# Minibinder variants against an AraC/XylS-type helix-turn-helix protein

The target is an HTH araC/xylS-type domain-containing protein from Verrucomicrobiota, possibly one domain of it: MGYEAARLLSIMMNGKSIENDHLITIPIKDIIARESTNTFAIEDLVVTQAVQYIRAVAPVYPIHVSEVAARSSLSLSGFNKHFSQHMGHTPKEEIKRVRLAKIQASLKNSNDKISKIAKDMKFGSPEELSRFFKRETGMVPKEYRSRYQNVNSL

The starting design is a 73-residue minibinder: QKVTDEEIFRAALANFGIGFDVAQGRYSPEYLKKIDEALEIFERMKAQGVQPEYAENAIKQLREAKALIEAAQ

Co-folded model of the target and the binder:
Amino acid sequence: MGYEAARLLSIMMNGKSIENDHLITIPIKDIIARESTNTFAIEDLVVTQAVQYIRAVAPVYPIHVSEVAARSSLSLSGFNKHFSQHMGHTPKEEIKRVRLAKIQASLKNSNDKISKIAKDMKFGSPEELSRFFKRETGMVPKEYRSRYQNVNSL
Amino acid sequence: QKVTDEEIFRAALANFGIGFDVAQGRYSPEYLKKIDEALEIFERMKAQGVQPEYAENAIKQLREAKALIEAAQ
Repeated sequence: MGYEAARLLSIMMNGKSIENDHLITIPIKDIIARESTNTFAIEDLVVTQAVQYIRAVAPVYPIHVSEVAARSSLSLSGFNKHFSQHMGHTPKEEIKRVRLAKIQASLKNSNDKISKIAKDMKFGSPEELSRFFKRETGMVPKEYRSRYQNVNSL
Repeated sequence: QKVTDEEIFRAALANFGIGFDVAQGRYSPEYLKKIDEALEIFERMKAQGVQPEYAENAIKQLREAKALIEAAQ
């Protein structure tokens, strides 16, 4: 009897917002017109909720995939499998993508020191951020800023 | 009062965890306090332009969860 909202939340979270590079929000009223009543709809909810959480938190805090999986009530392997099936890439890759994009935006859109960016994003040190950035882009943050910041676009 | 990174984390964590429980039919009245705390943070995020689309969706989701928990009492 109390499960009508579970179906509505599953419908609300399904589909539209996950498949875009930018999070597309779906009002619950629009989702009510779409019914999903089976197990894979709950798995879609797990993925959509995880993506929203990652995109909200990863810009300001490091995230470990095990923490996200634990909150989803799935095993780590089950979570990785369902996430990868829906997204086409792993949760770890999504976290890295979001954090990398935040660093790139900070480098292009401000003159903040690398140490400030690292502190704001809770890296353990500016060196940790620089190693992460070089591993993911092939260049150190200062080089990236020099190449892609157009005339100090502050 | 400006929303802090810790407040964003706490609100996002509540929205994530409670969303799963409610979607699976787990309605605990202890969630009501956490929902109200998260709603306050998300309302400030929306008003301050901090991730406003995420905040608005989280507000809608948490209000729905709250109504369901209250109706189940």

The site is largely helical. From binder helix 1, F9, A12, L13, F16 and F20 cover a patch that includes target V46, Q49, Y53, V57, Y61 and R71, while binder D5 forms a salt bridge with target K122. Binder Q51, in a loop, and Y54, in helix 3, meet target A56.

All structures and binding outcomes here come from computation, not measurement. Each variant is built on the reference, the best design up to that point.

## G17T and N57R

This pair seems to enhance predicted affinity greatly, and the variant becomes the reference. In helix 1, T17 rests against target R71, where glycine has no steady contact. In helix 3, N57 only grazes target T25, whereas the longer arginine reaches target L23. Binder N15 also gains a backbone hydrogen bond to target Q49. Either change could be responsible.

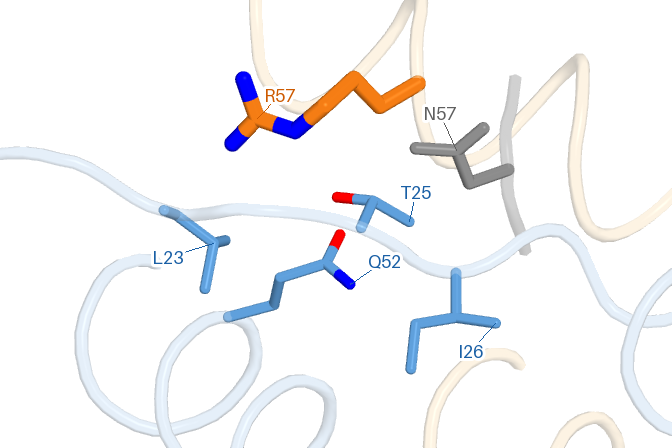
N57R near target L23, T25, I26 and Q52, with the old side chain gray, the new one orange and target residues blue. Throughout, dashed lines are the polar contacts of just the one model drawn; the text goes by what most predictions agree on, which may be fewer bonds.

## Q51V and R57Y

Against the reference in predicted binding, the advantage goes to the reference. In the loop, V51 still touches target A56 but cannot replace glutamine's hydrogen bond to its backbone. Y57 leaves target L23 for T25 and Q52. Hydrogen bonds from binder N15 and Q61 also disappear, so lost polar contacts may explain the decline.

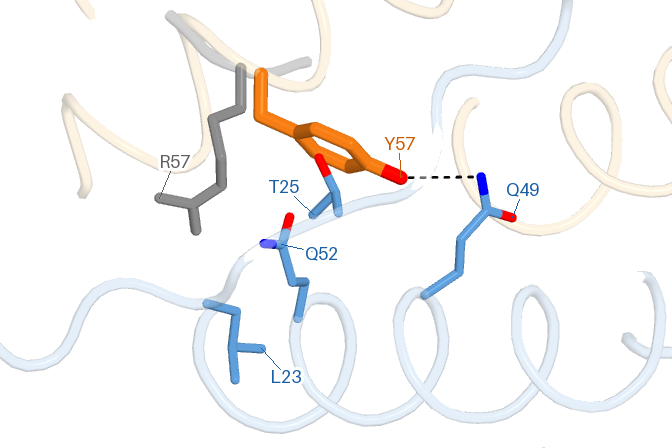
R57Y with target L23, T25, Q49 and Q52.

## E6I and E64M

Adding these changes is expected to make binding much weaker. Position 6 only skims target Y61 either way. In helix 3, E64 lies loosely beside target P27, I28 and K29, but methionine settles on target L8 and L9, and the binder shifts. A hydrophobic side chain here may favor a competing placement.

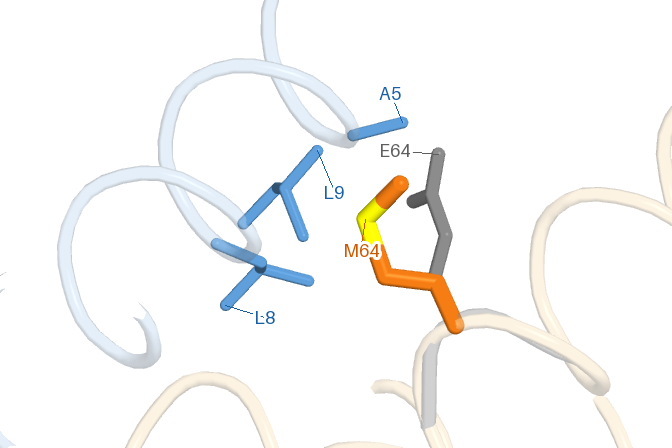
E64M with target A5, L8 and L9, the old binder superimposed on the new pose.

## F16I and R57M

These changes seem to diminish predicted affinity. F16 spans target Q49, A50, Y53, V68 and R71; the shorter, branched isoleucine keeps only Q49 and Y53, probably leaving the space underfilled. M57 trades target L23 for Q52. Binder F20 and Q24 pick up contacts, while D5, N15 and T17 lose some.

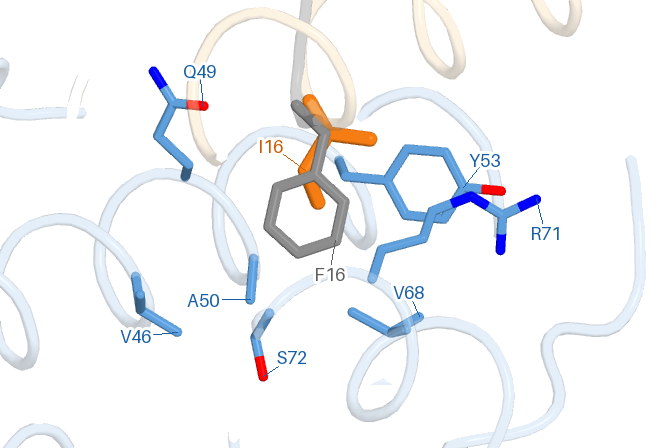
F16I among target Q49, A50, Y53, V68 and R71.

## F20W and Y54E

In modelled binding, the reference has a large advantage over this variant. In the reference, F20 sits on target I42, V46 and S72, and Y54 on target Q52 and A56. The variant cannot be placed reliably, so its contacts are unknown. Extra bulk at 20 and a charge replacing the ring at 54 are both plausible causes.

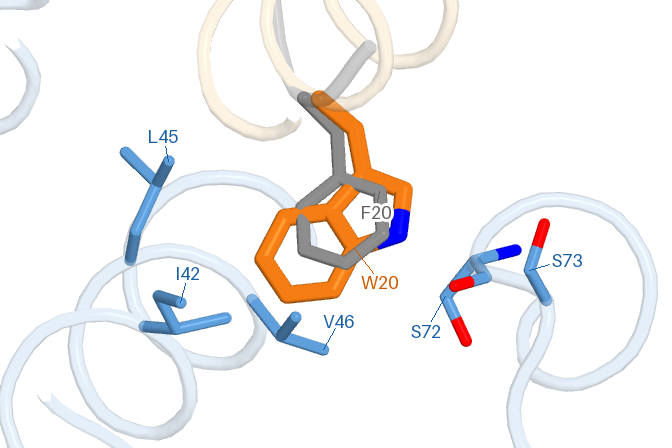
F20W overlaid on the earlier design's pose, with target I42, L45, V46, S72 and S73.

## L13D and G19T

Adding this pair should tighten predicted binding, and both changes carry forward. L13 lies against target Y53 and R71, whereas aspartate forms a salt bridge with that arginine. T19 fills space left by glycine, touching target I28 and hydrogen bonding to target Q49. Binder R57 gains a hydrogen bond to target Q52, though binder F16 loses target V68. Both new side chains appear to suit their neighbors.

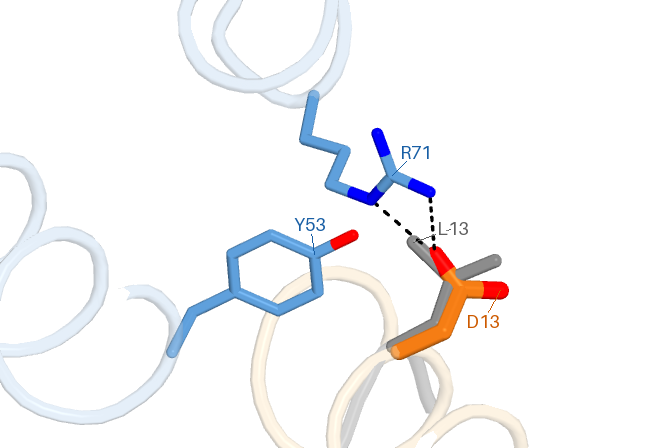
L13D beside target Y53 and R71.

## A23T and Y54W

Together these seem to diminish computed affinity sharply. T23 presses on target I31, I32 and L45, which alanine only brushes, and W54 keeps tyrosine's partners, target Q52 and A56. Binder N15, R57 and Q61 lose hydrogen bonds to target Q49 or Q52, suggesting that added bulk disturbs this polar cluster.

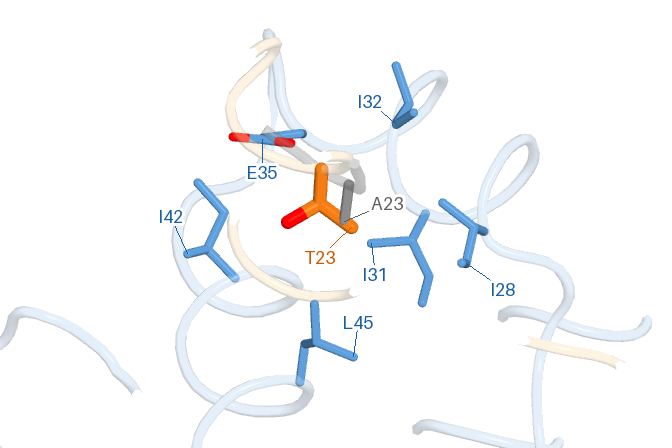
A23T among target I28, I31, I32, E35, I42 and L45.

## F9Q and V22I

In predicted binding, this variant roughly ties with the reference, which stays. Q9 retains target V57 and Y61 but gives up phenylalanine's contact with target Y53, so a ring appears dispensable here. Position 22 remains at the fringe of target I28 and I32.

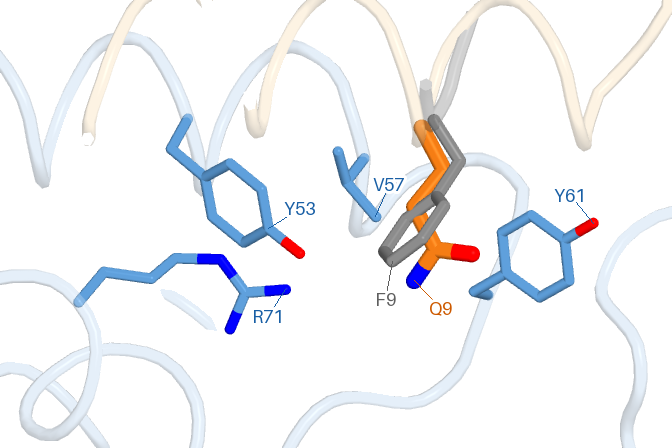
F9Q with target Y53, V57, Y61 and R71.

## F16S and R57H

With these changes, binding is predicted to be far weaker. Small, polar serine hardly reaches target Q49 and R71 and loses target A50 and Y53. H57 preserves the hydrogen bond to target Q52 and adds target T25. Binder N15, T17 and Q61 also lose contacts. The space vacated by F16 is the likelier cause, though it is not isolated.

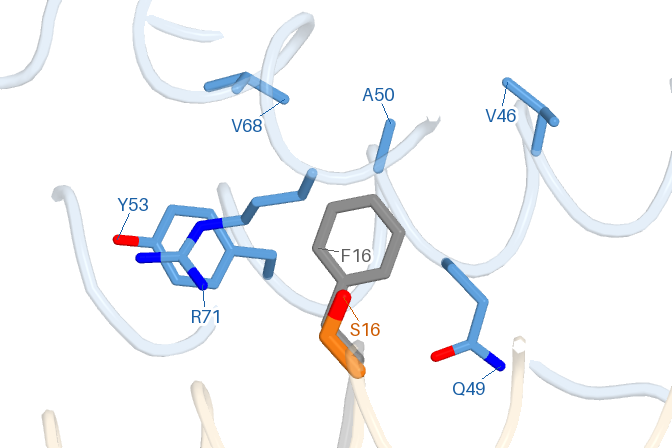
F16S among target Q49, A50, Y53 and R71.

## D13L and A23F

This pair appears to lower modelled affinity. Leucine returns to target Y53 and R71 at the cost of the salt bridge. F23 spreads over target I31, I32, E35, A41, I42 and L45, where alanine makes little contact, yet binder N15 and R57 lose hydrogen bonds. The extra packing apparently fails to offset the polar losses.

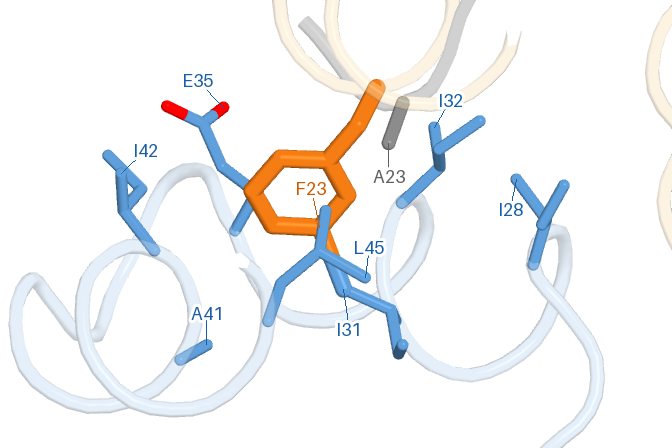
A23F among target I31, I32, E35, A41, I42 and L45.

## Q61K and E64S

Compared for predicted binding, the reference wins by a wide margin. K61 keeps glutamine's hydrogen bonds to target Q49 and Q52 and adds target I24. In the current reference, E64 lies along target P27, I28 and K29 and hydrogen bonds to the backbone of the latter two. Serine makes no lasting contact, probably being too short, which may explain much of the drop.

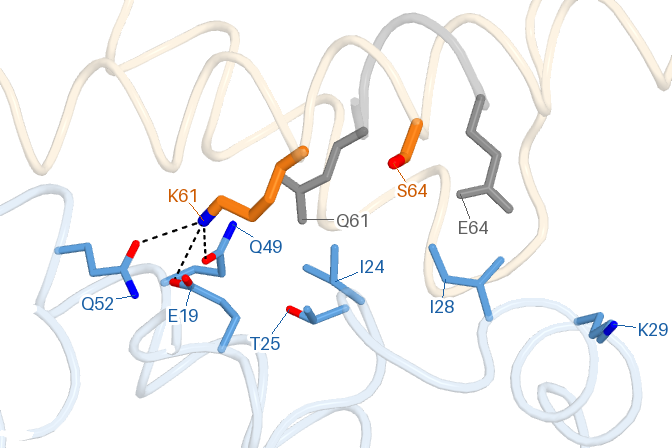
Q61K and E64S with target I24, I28, K29, Q49 and Q52.

## F9H and F16L

Adding these should leave predicted binding little different, and neither is kept. H9 still touches target V57 and Y61 and replaces packing against target Y53 with a hydrogen bond. L16 loses target A50 but holds Q49, Y53 and R71. Leucine thus seems a closer substitute for F16 than isoleucine or serine, although the accompanying changes differ.

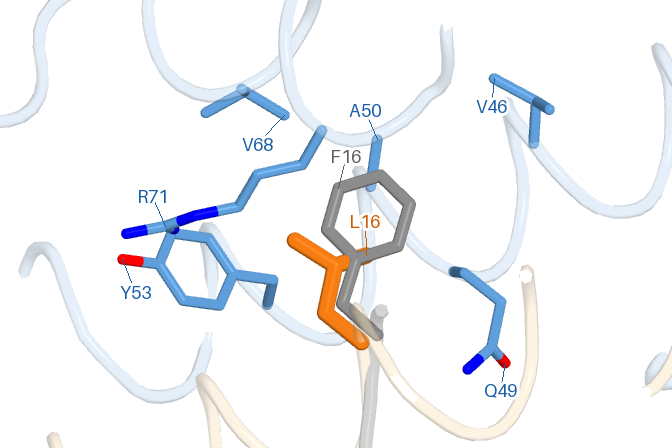
F16L among target Q49, A50, Y53 and R71.

## F9Q and T19I

These seem to leave computed affinity intact, and the reference stands. Q9 again loses target Y53. I19 keeps target I28 and exchanges threonine's hydrogen bond for packing against target L45 and Q49, while binder N15 gains hydrogen bonds to target Q49 and Q52. The gains and losses may cancel.

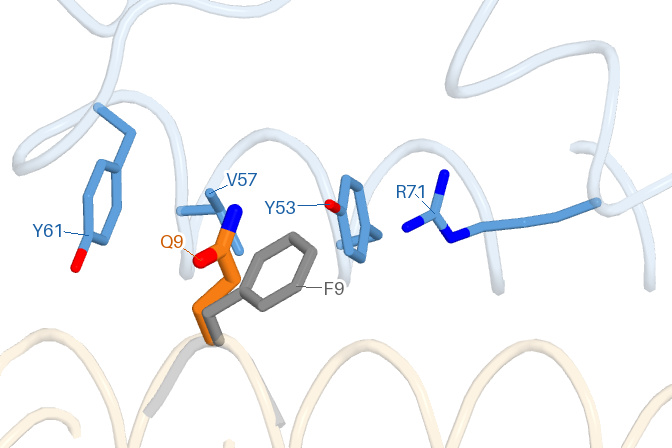
F9Q beside target Y53, V57, Y61 and R71.

## T19S and E64F

Between this variant and the reference, predicted binding favors the reference. Lacking threonine's methyl group, S19 loses target I28, and the hydrogen bond to target Q49 goes too. F64 abandons the backbone of target I28 and K29 for target L8, L9 and M12. The binder shifts, as with E64M, again suggesting a pull toward that hydrophobic patch.

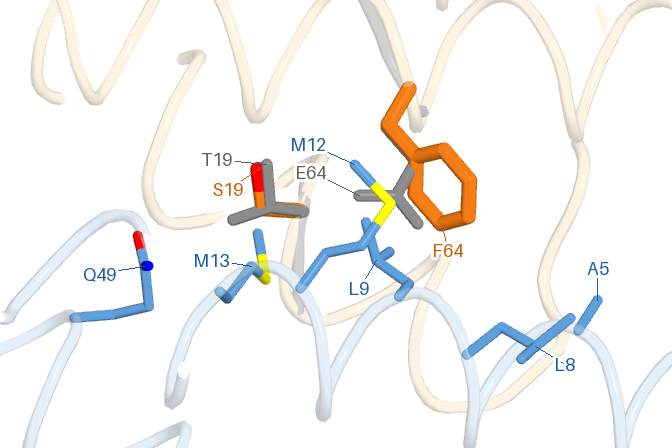
E64F and T19S with target L8, L9, M12, M13 and Q49, the old binder superimposed on the new pose.

## Q24K and Q51E

Introducing this pair is expected to weaken binding. Position 24 stays peripheral, near target S73 before and target E35 after. E51 loses both the packing and the backbone hydrogen bond at target A56. Glutamate lacks glutamine's amide donor, as valine does, which could explain both results at this position.

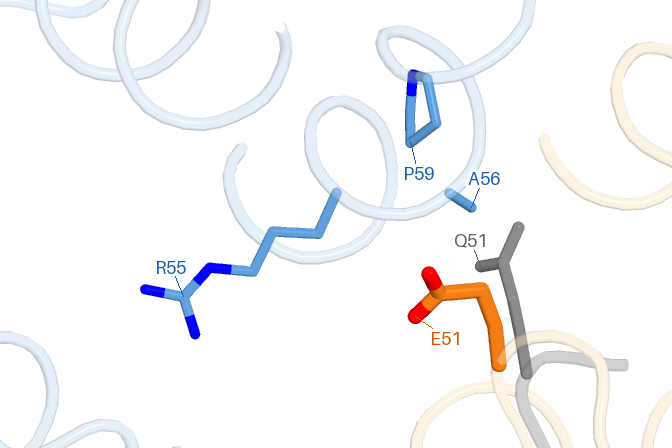
Q51E near target R55, A56 and P59.

## F9Y and F20V

These changes seem to enhance predicted affinity, and the variant becomes the reference. Y9 keeps target V57 and Y61 and loses Y53, but gains a hydrogen bond to target R71, presumably through its hydroxyl. V20 retains target V46 while releasing I42 and S72. Binder T19 swaps its hydrogen bond for packing on target L45 and Q49, and binder Q24 reaches target I42. The smaller valine may let the helix settle, but its contribution cannot be separated from tyrosine's.

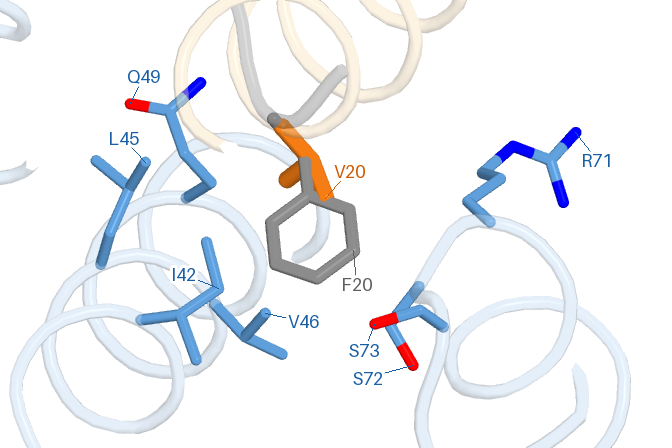
F20V among target I42, L45, V46, Q49 and S72.

## E6A and A65G

Against the reference, modelled binding is about a tie, and neither change is kept. Position 6 holds its backbone hydrogen bond to target Y61, which evidently needs no glutamate side chain. In helix 3, position 65 scarcely meets target I28 as either alanine or glycine.

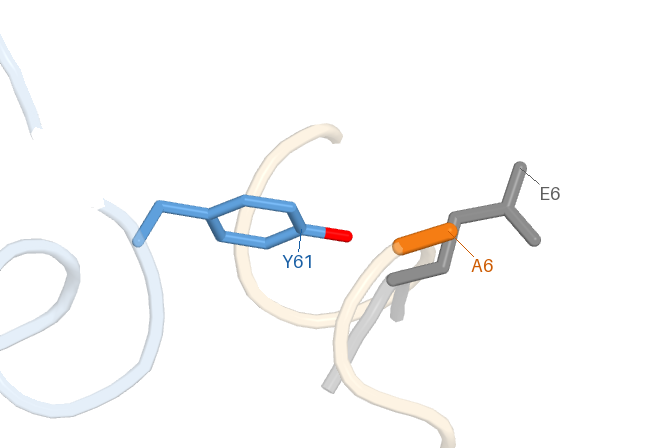
E6A beside target Y61.

## E6G and D13E

Adding these should make little difference to predicted binding, so the reference remains. G6 also keeps the backbone hydrogen bond to target Y61. E13 lies against target R71 without aspartate's salt bridge, and binder F16 gains target S72. The bridge itself may therefore be dispensable when a negative charge stays nearby.

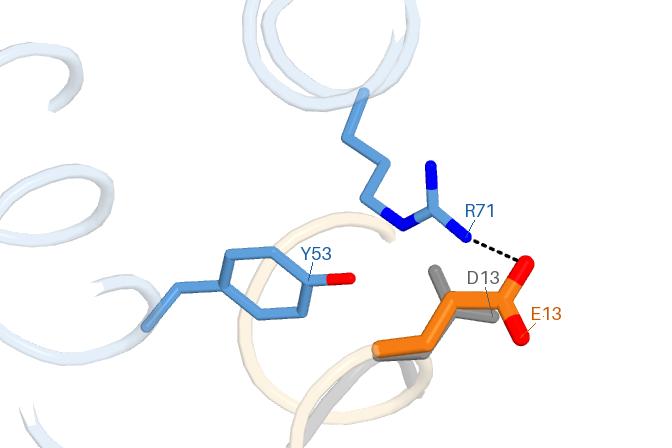
D13E with target Y53 and R71.

## The final design

The best design carries F9Y, L13D, G17T, G19T, F20V and N57R. Its interface is modelled with confidence, and it is predicted to bind far better than the start.

Its sequence is: QKVTDEEIYRAADANFTITVDVAQGRYSPEYLKKIDEALEIFERMKAQGVQPEYAERAIKQLREAKALIEAAQ

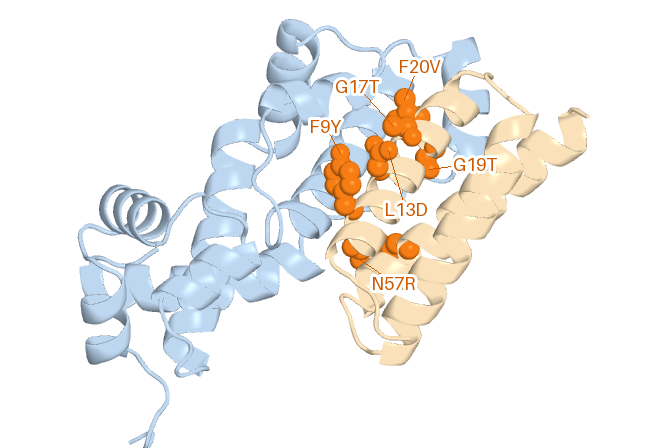
The final complex, with the target pale blue, the binder pale orange and side chains that differ from the start as orange spheres.

## What this target wants from a binder

Because the changes come in pairs, preferences at single positions are inferences. On helix 1, the predictions favor phenylalanine or leucine at 16, against target Q49, Y53 and R71. Around target R71 they favor an acidic residue at 13, threonine at 17 and tyrosine at 9, although position 9 tolerates several side chains. Threonine or isoleucine suits 19, beside target I28, and valine suffices at 20, on target V46. Binder D5 pairs with target K122 but is never varied.

In the loop and helix 3, the predictions favor long hydrogen-bonding side chains: binder Q51 for the backbone of target A56, binder R57 and Q61 around target Q52 and Q49, and binder E64 for the backbone of target I28 and K29. They also favor keeping binder Y54 on target Q52 and A56.

They disfavor serine or isoleucine at 16, residues larger than alanine at 23, loss of the amide at 51, short or hydrophobic residues at 64 and, less certainly, tryptophan at 20. Extra hydrophobic contact tends to lower predicted binding when it costs several hydrogen bonds to target Q49 and Q52.